The target is a DUF4440 domain-containing protein from Actinomycetes.

Target sequence: MTGASAPPVVEYSPPTEEDLAAIRQIVADTESAYNTNDAELMTKHFARNATVVNAMGVTLSGVDAIVEATRQGLAGFLRDEHVRYDLLDVLFVRPDVALAYKGARATDAEGNLLDAEHVMKVLYVVVKEDGRWWTVARHHTLVR

Starting binder sequence: SKESKEEYKEKILELIEEYKKIKNEEELTEFLAKHAAFLFFGPDFLNPDDLSPEEREVFQKIQRLLAKYQAERRRR

Folding the sequences together gives this model.
Amino acid sequence: MTGASAPPVVEYSPPTEEDLAAIRQIVADTESAYNTNDAELMTKHFARNATVVNAMGVTLSGVDAIVEATRQGLAGFLRDEHVRYDLLDVLFVRPDVALAYKGARATDAEGNLLDAEHVMKVLYVVVKEDGRWWTVARHHTLVR
Amino acid sequence: SKESKEEYKEKILELIEEYKKIKNEEELTEFLAKHAAFLFFGPDFLNPDDLSPEEREVFQKIQRLLAKYQAERRRR
Repeated sequence: MTGASAPPVVEYSPPTEEDLAAIRQIVADTESAYNTNDAELMTKHFARNATVVNAMGVTLSGVDAIVEATRQGLAGFLRDEHVRYDLLDVLFVRPDVALAYKGARATDAEGNLLDAEHVMKVLYVVVKEDGRWWTVARHHTLVR
Repeated sequence: SKESKEEYKEKILELIEEYKKIKNEEELTEFLAKHAAFLFFGPDFLNPDDLSPEEREVFQKIQRLLAKYQAERRRR
């Protein structure tokens, strides 16, 4: 065990620009989809067995359940909600596995920020499979 | 937003009243299916501390029932 007395820095190879761009696009697509009520774009990047955990600890499992809930929400009570997402950090724990940290703020329809601080923080676990990055887990934490 | 927080709370209270009228498992399943998106995404819009203790307790129970409903659907 090299460095047996100290924890390692876990960080794999500097990310390629293509990998970073793909992960940025996952977050950008969710923002755009939310602001345009586009359920297909919102769910485009989920793996078939993905999970989403909401701010109260409830899990949706599987892309079909996630798509169904997203369509219903965007057509209904989310219809007039708007957001700004910020990608706060990306950590590659393997060349093909990354942790993406997102902060969320509400905006009005014109994009003006309604929250001064991030009110939700979200962890994405993303995995590259056959040249494409997929979200396999998304966890929501309400910032108090 | 301010509008979202008030709208969310009003809908929670409506759902609690609808939940109290449920008499059997079939009605519960219909309730959860009908409201799944709001029950799942709605908490992102309201801090649980904005609910009274009683309101929070009932809503948390509904959230647990939603989790069971989603888990059951995944196995099928």

Every structure here is computed, and every verdict on binding comes from assessing those predicted interfaces rather than from measurement.

## Candidate 1: positions 4, 40 and 47

Each candidate is compared with the reference, the best design so far, which at first is the starting binder. The binder replacements here are S4→Y + F40→Y + N47→E. S4, in helix 1, grazes target E81, and loop residue N47 rests against target L142. F40, in helix 2, packs against target V52, N54, V58 and L60 and makes a backbone hydrogen bond to N54.

The candidate ranks worse, and no reliable binding pose emerges. An added hydroxyl may suit the largely nonpolar surroundings of position 40 poorly, but the three replacements cannot be judged separately.

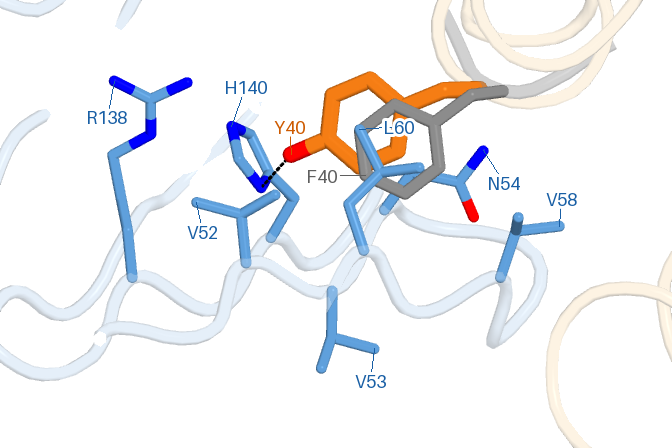
F40→Y near target V52, N54, V58 and L60, with the old side chain gray, the new one orange and target residues blue. Only one of the repeated predictions is pictured each time, with dashes for its possible hydrogen bonds; the text follows the consensus of the predictions, so the two can differ.

## Candidate 2: positions 35, 43 and 70

Next comes H35→Q + P43→R + Q70→A. In helix 2, H35 has no steady partner on the target, while P43 lies against target M56. Q70, in helix 3, leans on target L60.

The result is a predicted loss, again with an uncertain pose. Arginine puts a long, charged chain where a compact ring meets methionine, and alanine shortens the reach toward L60. Either could contribute.

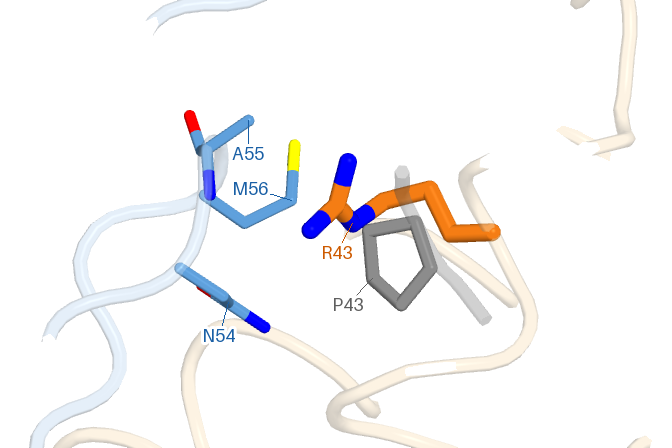
P43→R beside target N54, A55 and M56.

## Candidate 3: position 41

F41→N replaces a helix 2 aromatic ring that sits among target A69, T70, F77 and L78.

This candidate ranks worse and cannot be placed on the target with confidence. A small, polar amide probably cannot cover the mostly hydrophobic patch that the ring occupies.

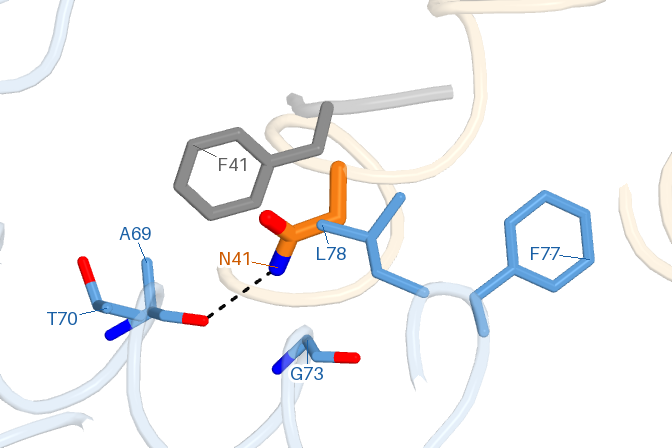
F41→N among target A69, T70, F77 and L78.

## Candidate 4: position 48

P48→G alters the loop after helix 2, where the proline only brushes target L142 and R144.

A predicted loss follows, with no dependable pose. Such light contacts explain little. Proline restricts the backbone and glycine frees it, so the loop may lose a useful shape.

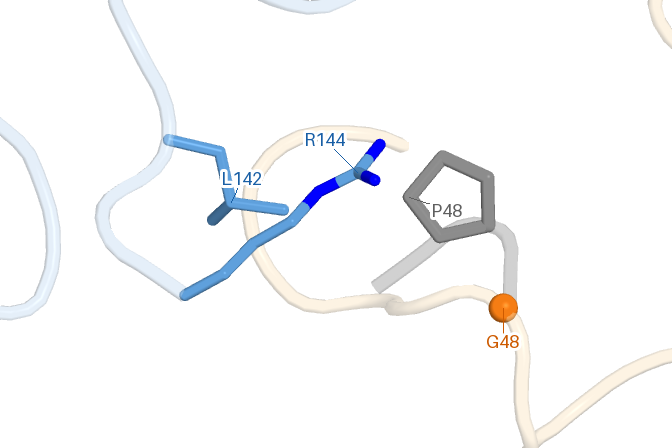
P48→G near target L142 and R144, with the variant laid onto the earlier design's pose.

## Candidate 5: position 67

A67→D changes a helix 3 alanine that just reaches target V58.

The predicted gain is large, and this candidate becomes the reference. D67 packs against V58 and hydrogen-bonds to the backbone of target T59. Elsewhere, binder P48 settles against target R144, while binder D44 loses its hydrogen bond to target H140 and binder N47 leaves L142. The likely benefit is that a short carboxylate can accept a hydrogen bond from the exposed backbone of a target strand, which a methyl group cannot do.

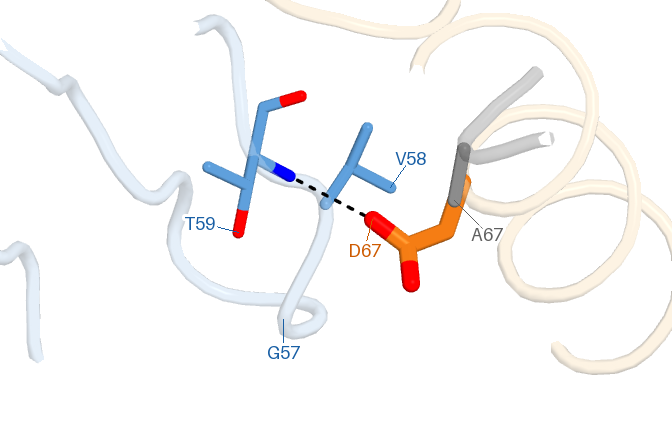
A67→D alongside target G57, V58 and T59.

## Candidate 6: position 39

L39→I swaps one isomer for another in helix 2, where the leucine has only a glancing contact with target N54.

The candidate ranks far worse. I39 grazes N54 just as before, but binder S4 and Q63 lose hydrogen bonds to target E81 and N54, respectively, and binder P48 leaves R144. The local contact does not explain the loss. Isoleucine branches closer to the backbone, which may disturb the binder's own packing.

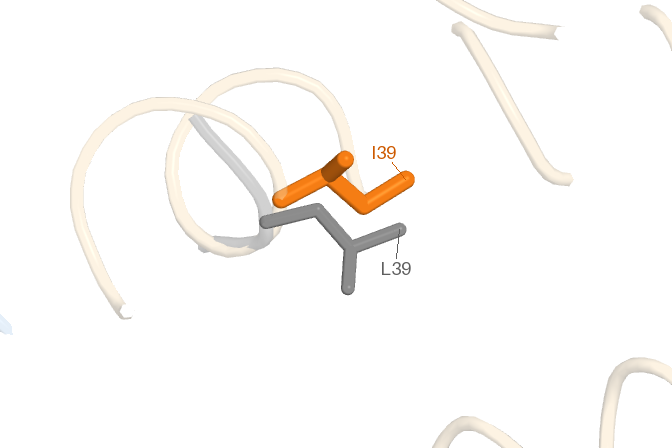
L39→I, with no target residue close enough to be drawn.

## Candidate 7: position 41

F41→R puts a long, positively charged side chain in place of the ring that contacts target A69, T70, F77 and L78.

It ranks worse than the reference. R41 still meets F77 and L78 but misses A69 and T70, and binder P48 and Q60 come away from target R144 and M56. Arginine's hydrocarbon stem seems to replace only part of the ring's nonpolar surface.

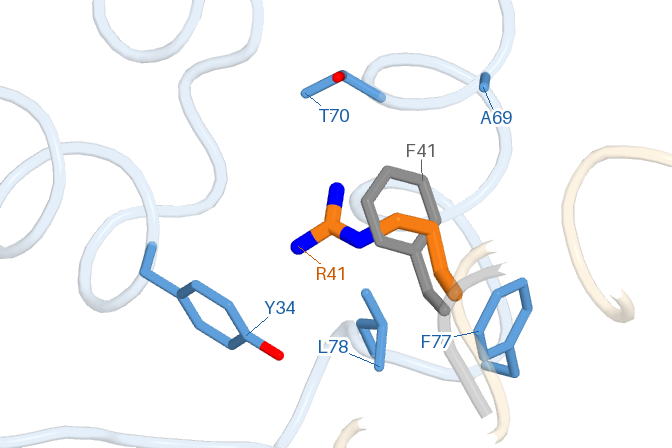
F41→R among target Y34, A69, T70, F77 and L78.

## Candidate 8: position 41

F41→D brings a short, negatively charged side chain to the same site against target A69, T70, F77 and L78.

Here the predicted loss is large, and the pose is unresolved. Burying a carboxylate means stripping away its water, with little in this patch to compensate. Together with asparagine and arginine, this suggests that the site favors a broad hydrophobic group.

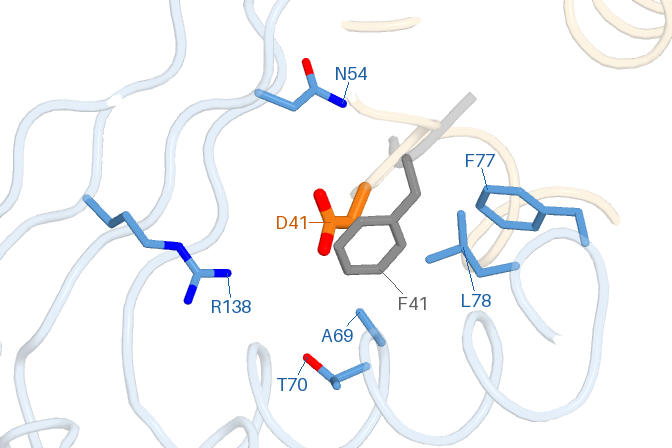
F41→D with target A69, T70, F77, L78 and R138.

## Candidate 9: position 70

Q70→R lengthens and charges the helix 3 side chain that rests on target L60.

The ranking falls. R70 keeps the L60 contact and binder D44 regains its hydrogen bond to H140, but binder P48 leaves R144 and binder R73 loses a salt bridge to target E68. The new arginine lies about one helical turn from R73, so crowding of like charges is a possible cause.

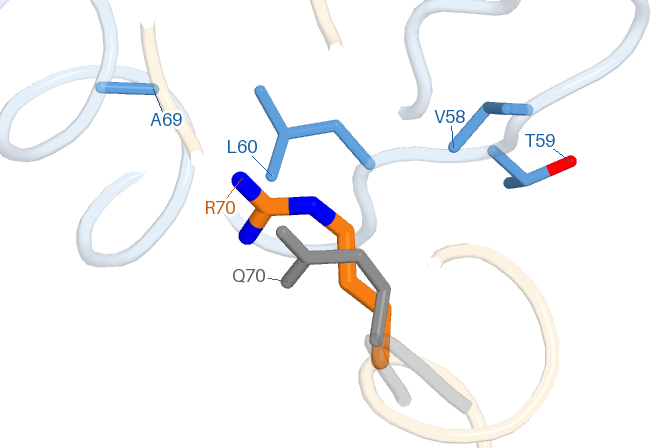
Q70→R near target V58, T59, L60 and A69.

## Candidate 10: position 63

Q63→S shortens a helix 3 residue that hydrogen-bonds to target N54 and packs against target M56 and V58.

This brings a large predicted loss. S63 only skims V58, and the binder's neighboring Q60 loses M56 while L66 and D67 lose their packing on V58. Helix 2 picks up contacts, from A37 to target A69 and F77 and from F40 to target V53, without making up the difference. Serine is polar but apparently too short to hold helix 3 against this surface.

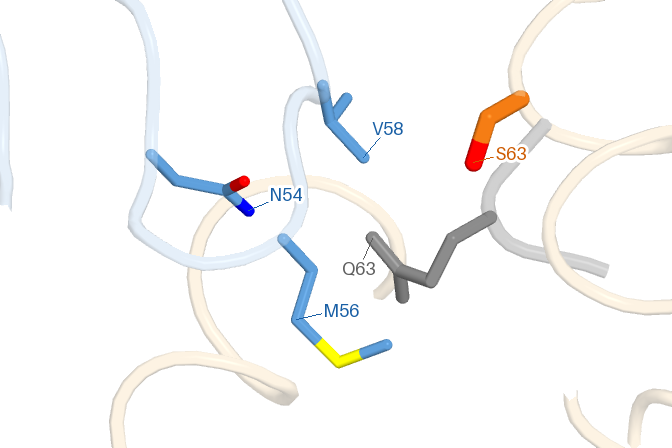
Q63→S facing target N54, M56 and V58.

## Candidate 11: positions 8, 15 and 44

The replacements are Y8→F + L15→V + D44→H. In helix 1, Y8 contacts target F77 and E81, while L15 has no lasting target contact. D44, in helix 2, lies against target M120.

The candidate ranks better, and all three replacements pass into the new reference. F8 keeps only F77, and V15 stays off the interface. H44 packs against target N54, A55, M120 and H140 and hydrogen-bonds to the A55 backbone, while binder A37 gains target A69. Histidine, with a flat ring that can also donate a hydrogen bond, is a plausible source of the gain, but it is not tested alone.

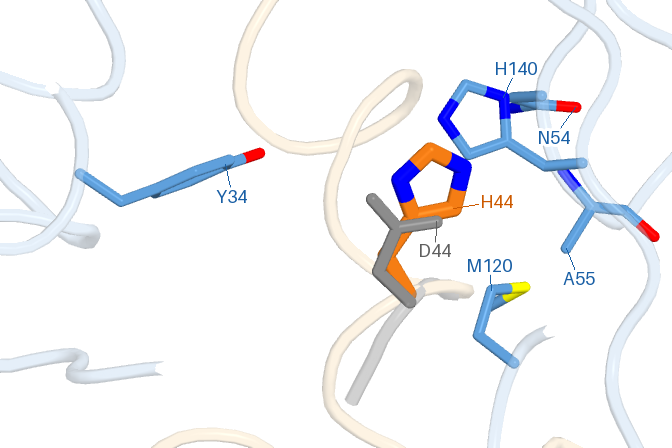
D44→H among target Y34, N54, A55, M120 and H140.

## Candidate 12: position 43

P43→S exchanges the ring that rests on target M56 for a small side chain bearing a hydroxyl.

The outcome is a predicted loss. S43 forms a hydrogen bond to target N54 but gives up M56. The new bond apparently does not repay the lost nonpolar packing or proline's rigidity, a reading that also fits arginine in candidate 2.

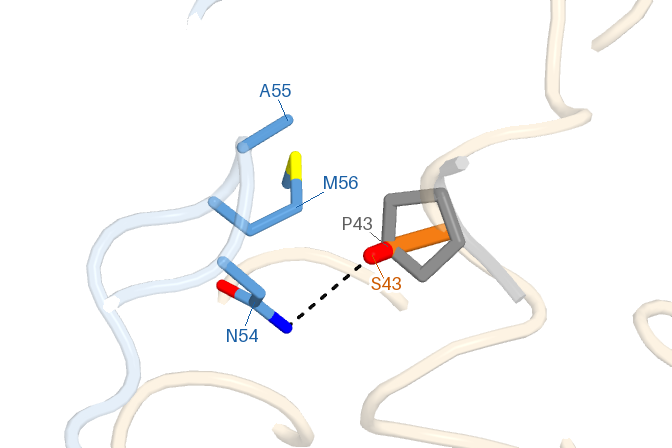
P43→S beside target N54, A55 and M56.

## Candidate 13: position 37

A37→L enlarges a helix 2 residue that fits against target A69, Q72 and F77.

This one ranks worse. L37 retains A69 and Q72 but not F77, and in helix 3, binder Q70 and R73 lose target L60 and E68. The gap probably suits a methyl group, so extra bulk may shift the binder instead of improving the packing.

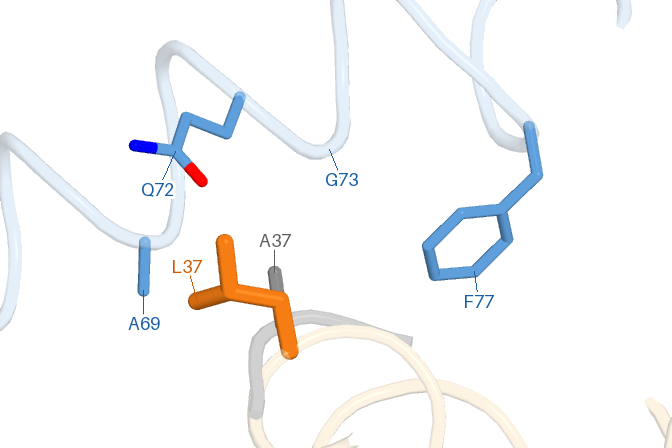
A37→L against target A69, Q72, G73 and F77.

## Candidate 14: positions 2, 41 and 73

This candidate combines K2→Y + F41→V + R73→Y. K2, in helix 1, has no regular target contact. F41 covers target A69, T70, F77 and L78, and R73, in helix 3, forms the salt bridge to target E68.

It ranks far worse. V41 reaches only L78, and neither tyrosine finds a steady partner. The share due to each replacement is unknown, but valine's reduced coverage fits the idea that position 41 needs size as well as hydrophobicity.

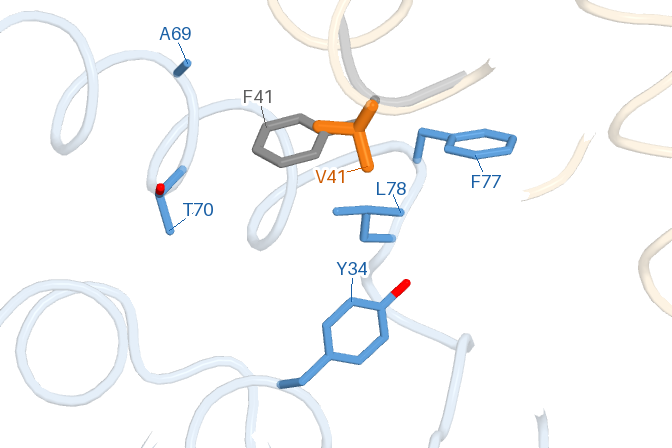
F41→V among target Y34, A69, T70, F77 and L78.

## Candidate 15: position 42

G42→M adds a side chain in helix 2, where the glycine makes no consistent contact with the target.

A predicted gain makes this the new reference. M42 packs against target F77 and binder P43 gains target A55, although the salt bridge from binder R73 to E68 disappears. Flexible, nonpolar methionine likely fills unused space beside the aromatic ring, and it may also steady the helix better than glycine.

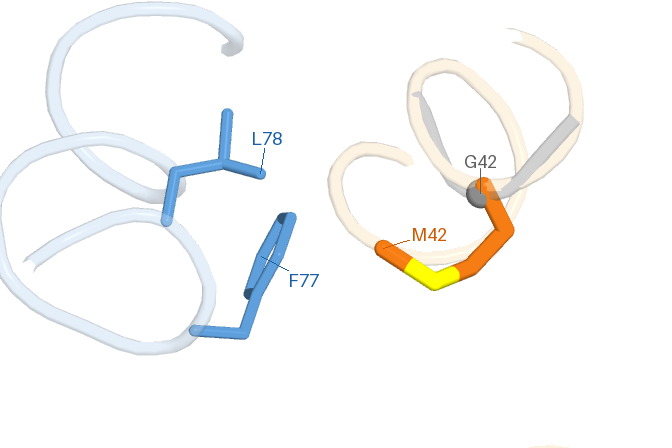
G42→M next to target F77 and L78.

## Candidate 16: position 74

R74→K keeps the positive charge at a loop position near the binder's end, where arginine both packs against and hydrogen-bonds to target S61.

The ranking is essentially unchanged, so the reference keeps R74. K74 holds the packing without the hydrogen bond, and binder R73 recovers its salt bridge to E68. These changes may offset each other, or both may matter little.

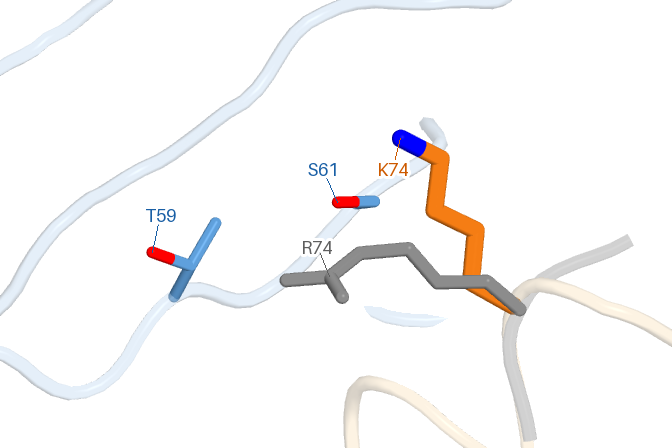
R74→K near target T59 and S61.

## Candidate 17: position 45

F45→I replaces a helix 2 ring that touches target Y34, L78 and E81.

The candidate ranks about level with the reference and is not carried forward. I45 contacts only L78, and binder P43 loses A55. Fewer contacts need not mean weaker predicted binding: nonpolar packing against L78 may be most of what this position supplies.

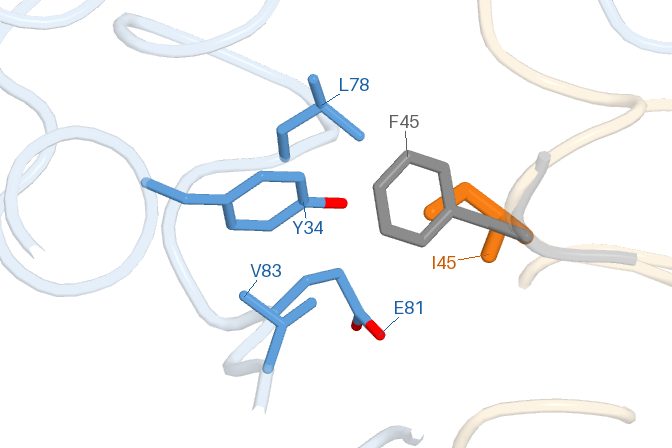
F45→I near target Y34, L78, E81 and V83.

## Candidate 18: positions 30, 48 and 60

E30→K + P48→K + Q60→R introduces positive side chains at three sites. E30, in helix 2, has no stable target contact. Loop residue P48 now rests on target L142, and Q60, in helix 3, on target M56.

The predicted loss is large. R60 keeps M56, but neither lysine engages the target. Binder M42 and P43 lose F77 and A55, and binder D49 loses its salt bridge to target R144. Removing the proline may loosen the loop, as suggested for glycine, and added positive charge may be unwelcome near R144. No single replacement can be blamed.

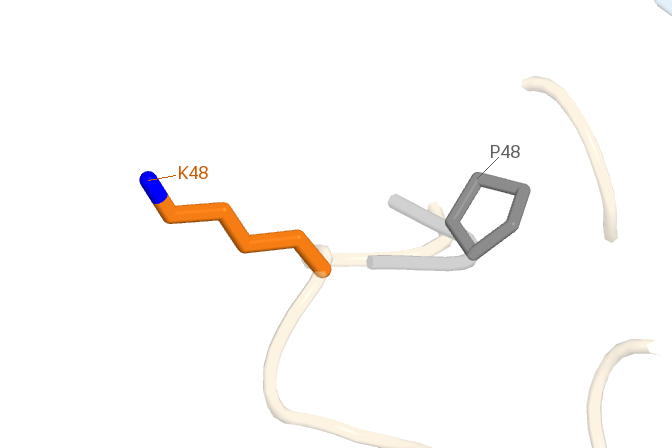
P48→K, with the old binder laid onto the new pose and no target residue close enough to be drawn.

## What the target wants from a binder

The best design overall is candidate 15, which carries Y8→F + L15→V + G42→M + D44→H + A67→D. It ranks far better than the start, and its interface is predicted with confidence.

Final binder sequence: SKESKEEFKEKILEVIEEYKKIKNEEELTEFLAKHAAFLFFMPHFLNPDDLSPEEREVFQKIQRLLDKYQAERRRR

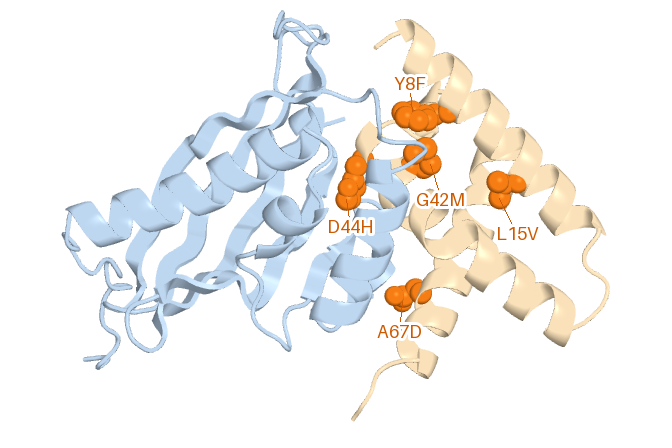
The whole final complex, with the target pale blue, the binder pale orange and side chains that differ from the start as orange spheres.

The predictions favor a hydrophobic core on binder helix 2. Position 41 does best with phenylalanine across target A69, T70, F77 and L78, supported by methionine at 42 against F77 and a small alanine at 37. F40 covers target V52, V58 and L60, and P43 meets A55 and M56. Position 45 accepts either phenylalanine or isoleucine against L78.

Around that core, the models favor polar groups with the reach to both pack and hydrogen-bond: glutamine at 63 for target N54, aspartate at 67 for the T59 backbone and, less certainly, histidine at 44 for the A55 backbone. Position 74 tolerates either arginine or lysine.

The predictions argue against polar, charged or probably just smaller residues at 41, leucine's bulk at 37, serine at 43 or 63, and arginine at 70. They also favor keeping leucine at 39 and proline at 48, whose value may lie more in shaping the binder than in touching the target.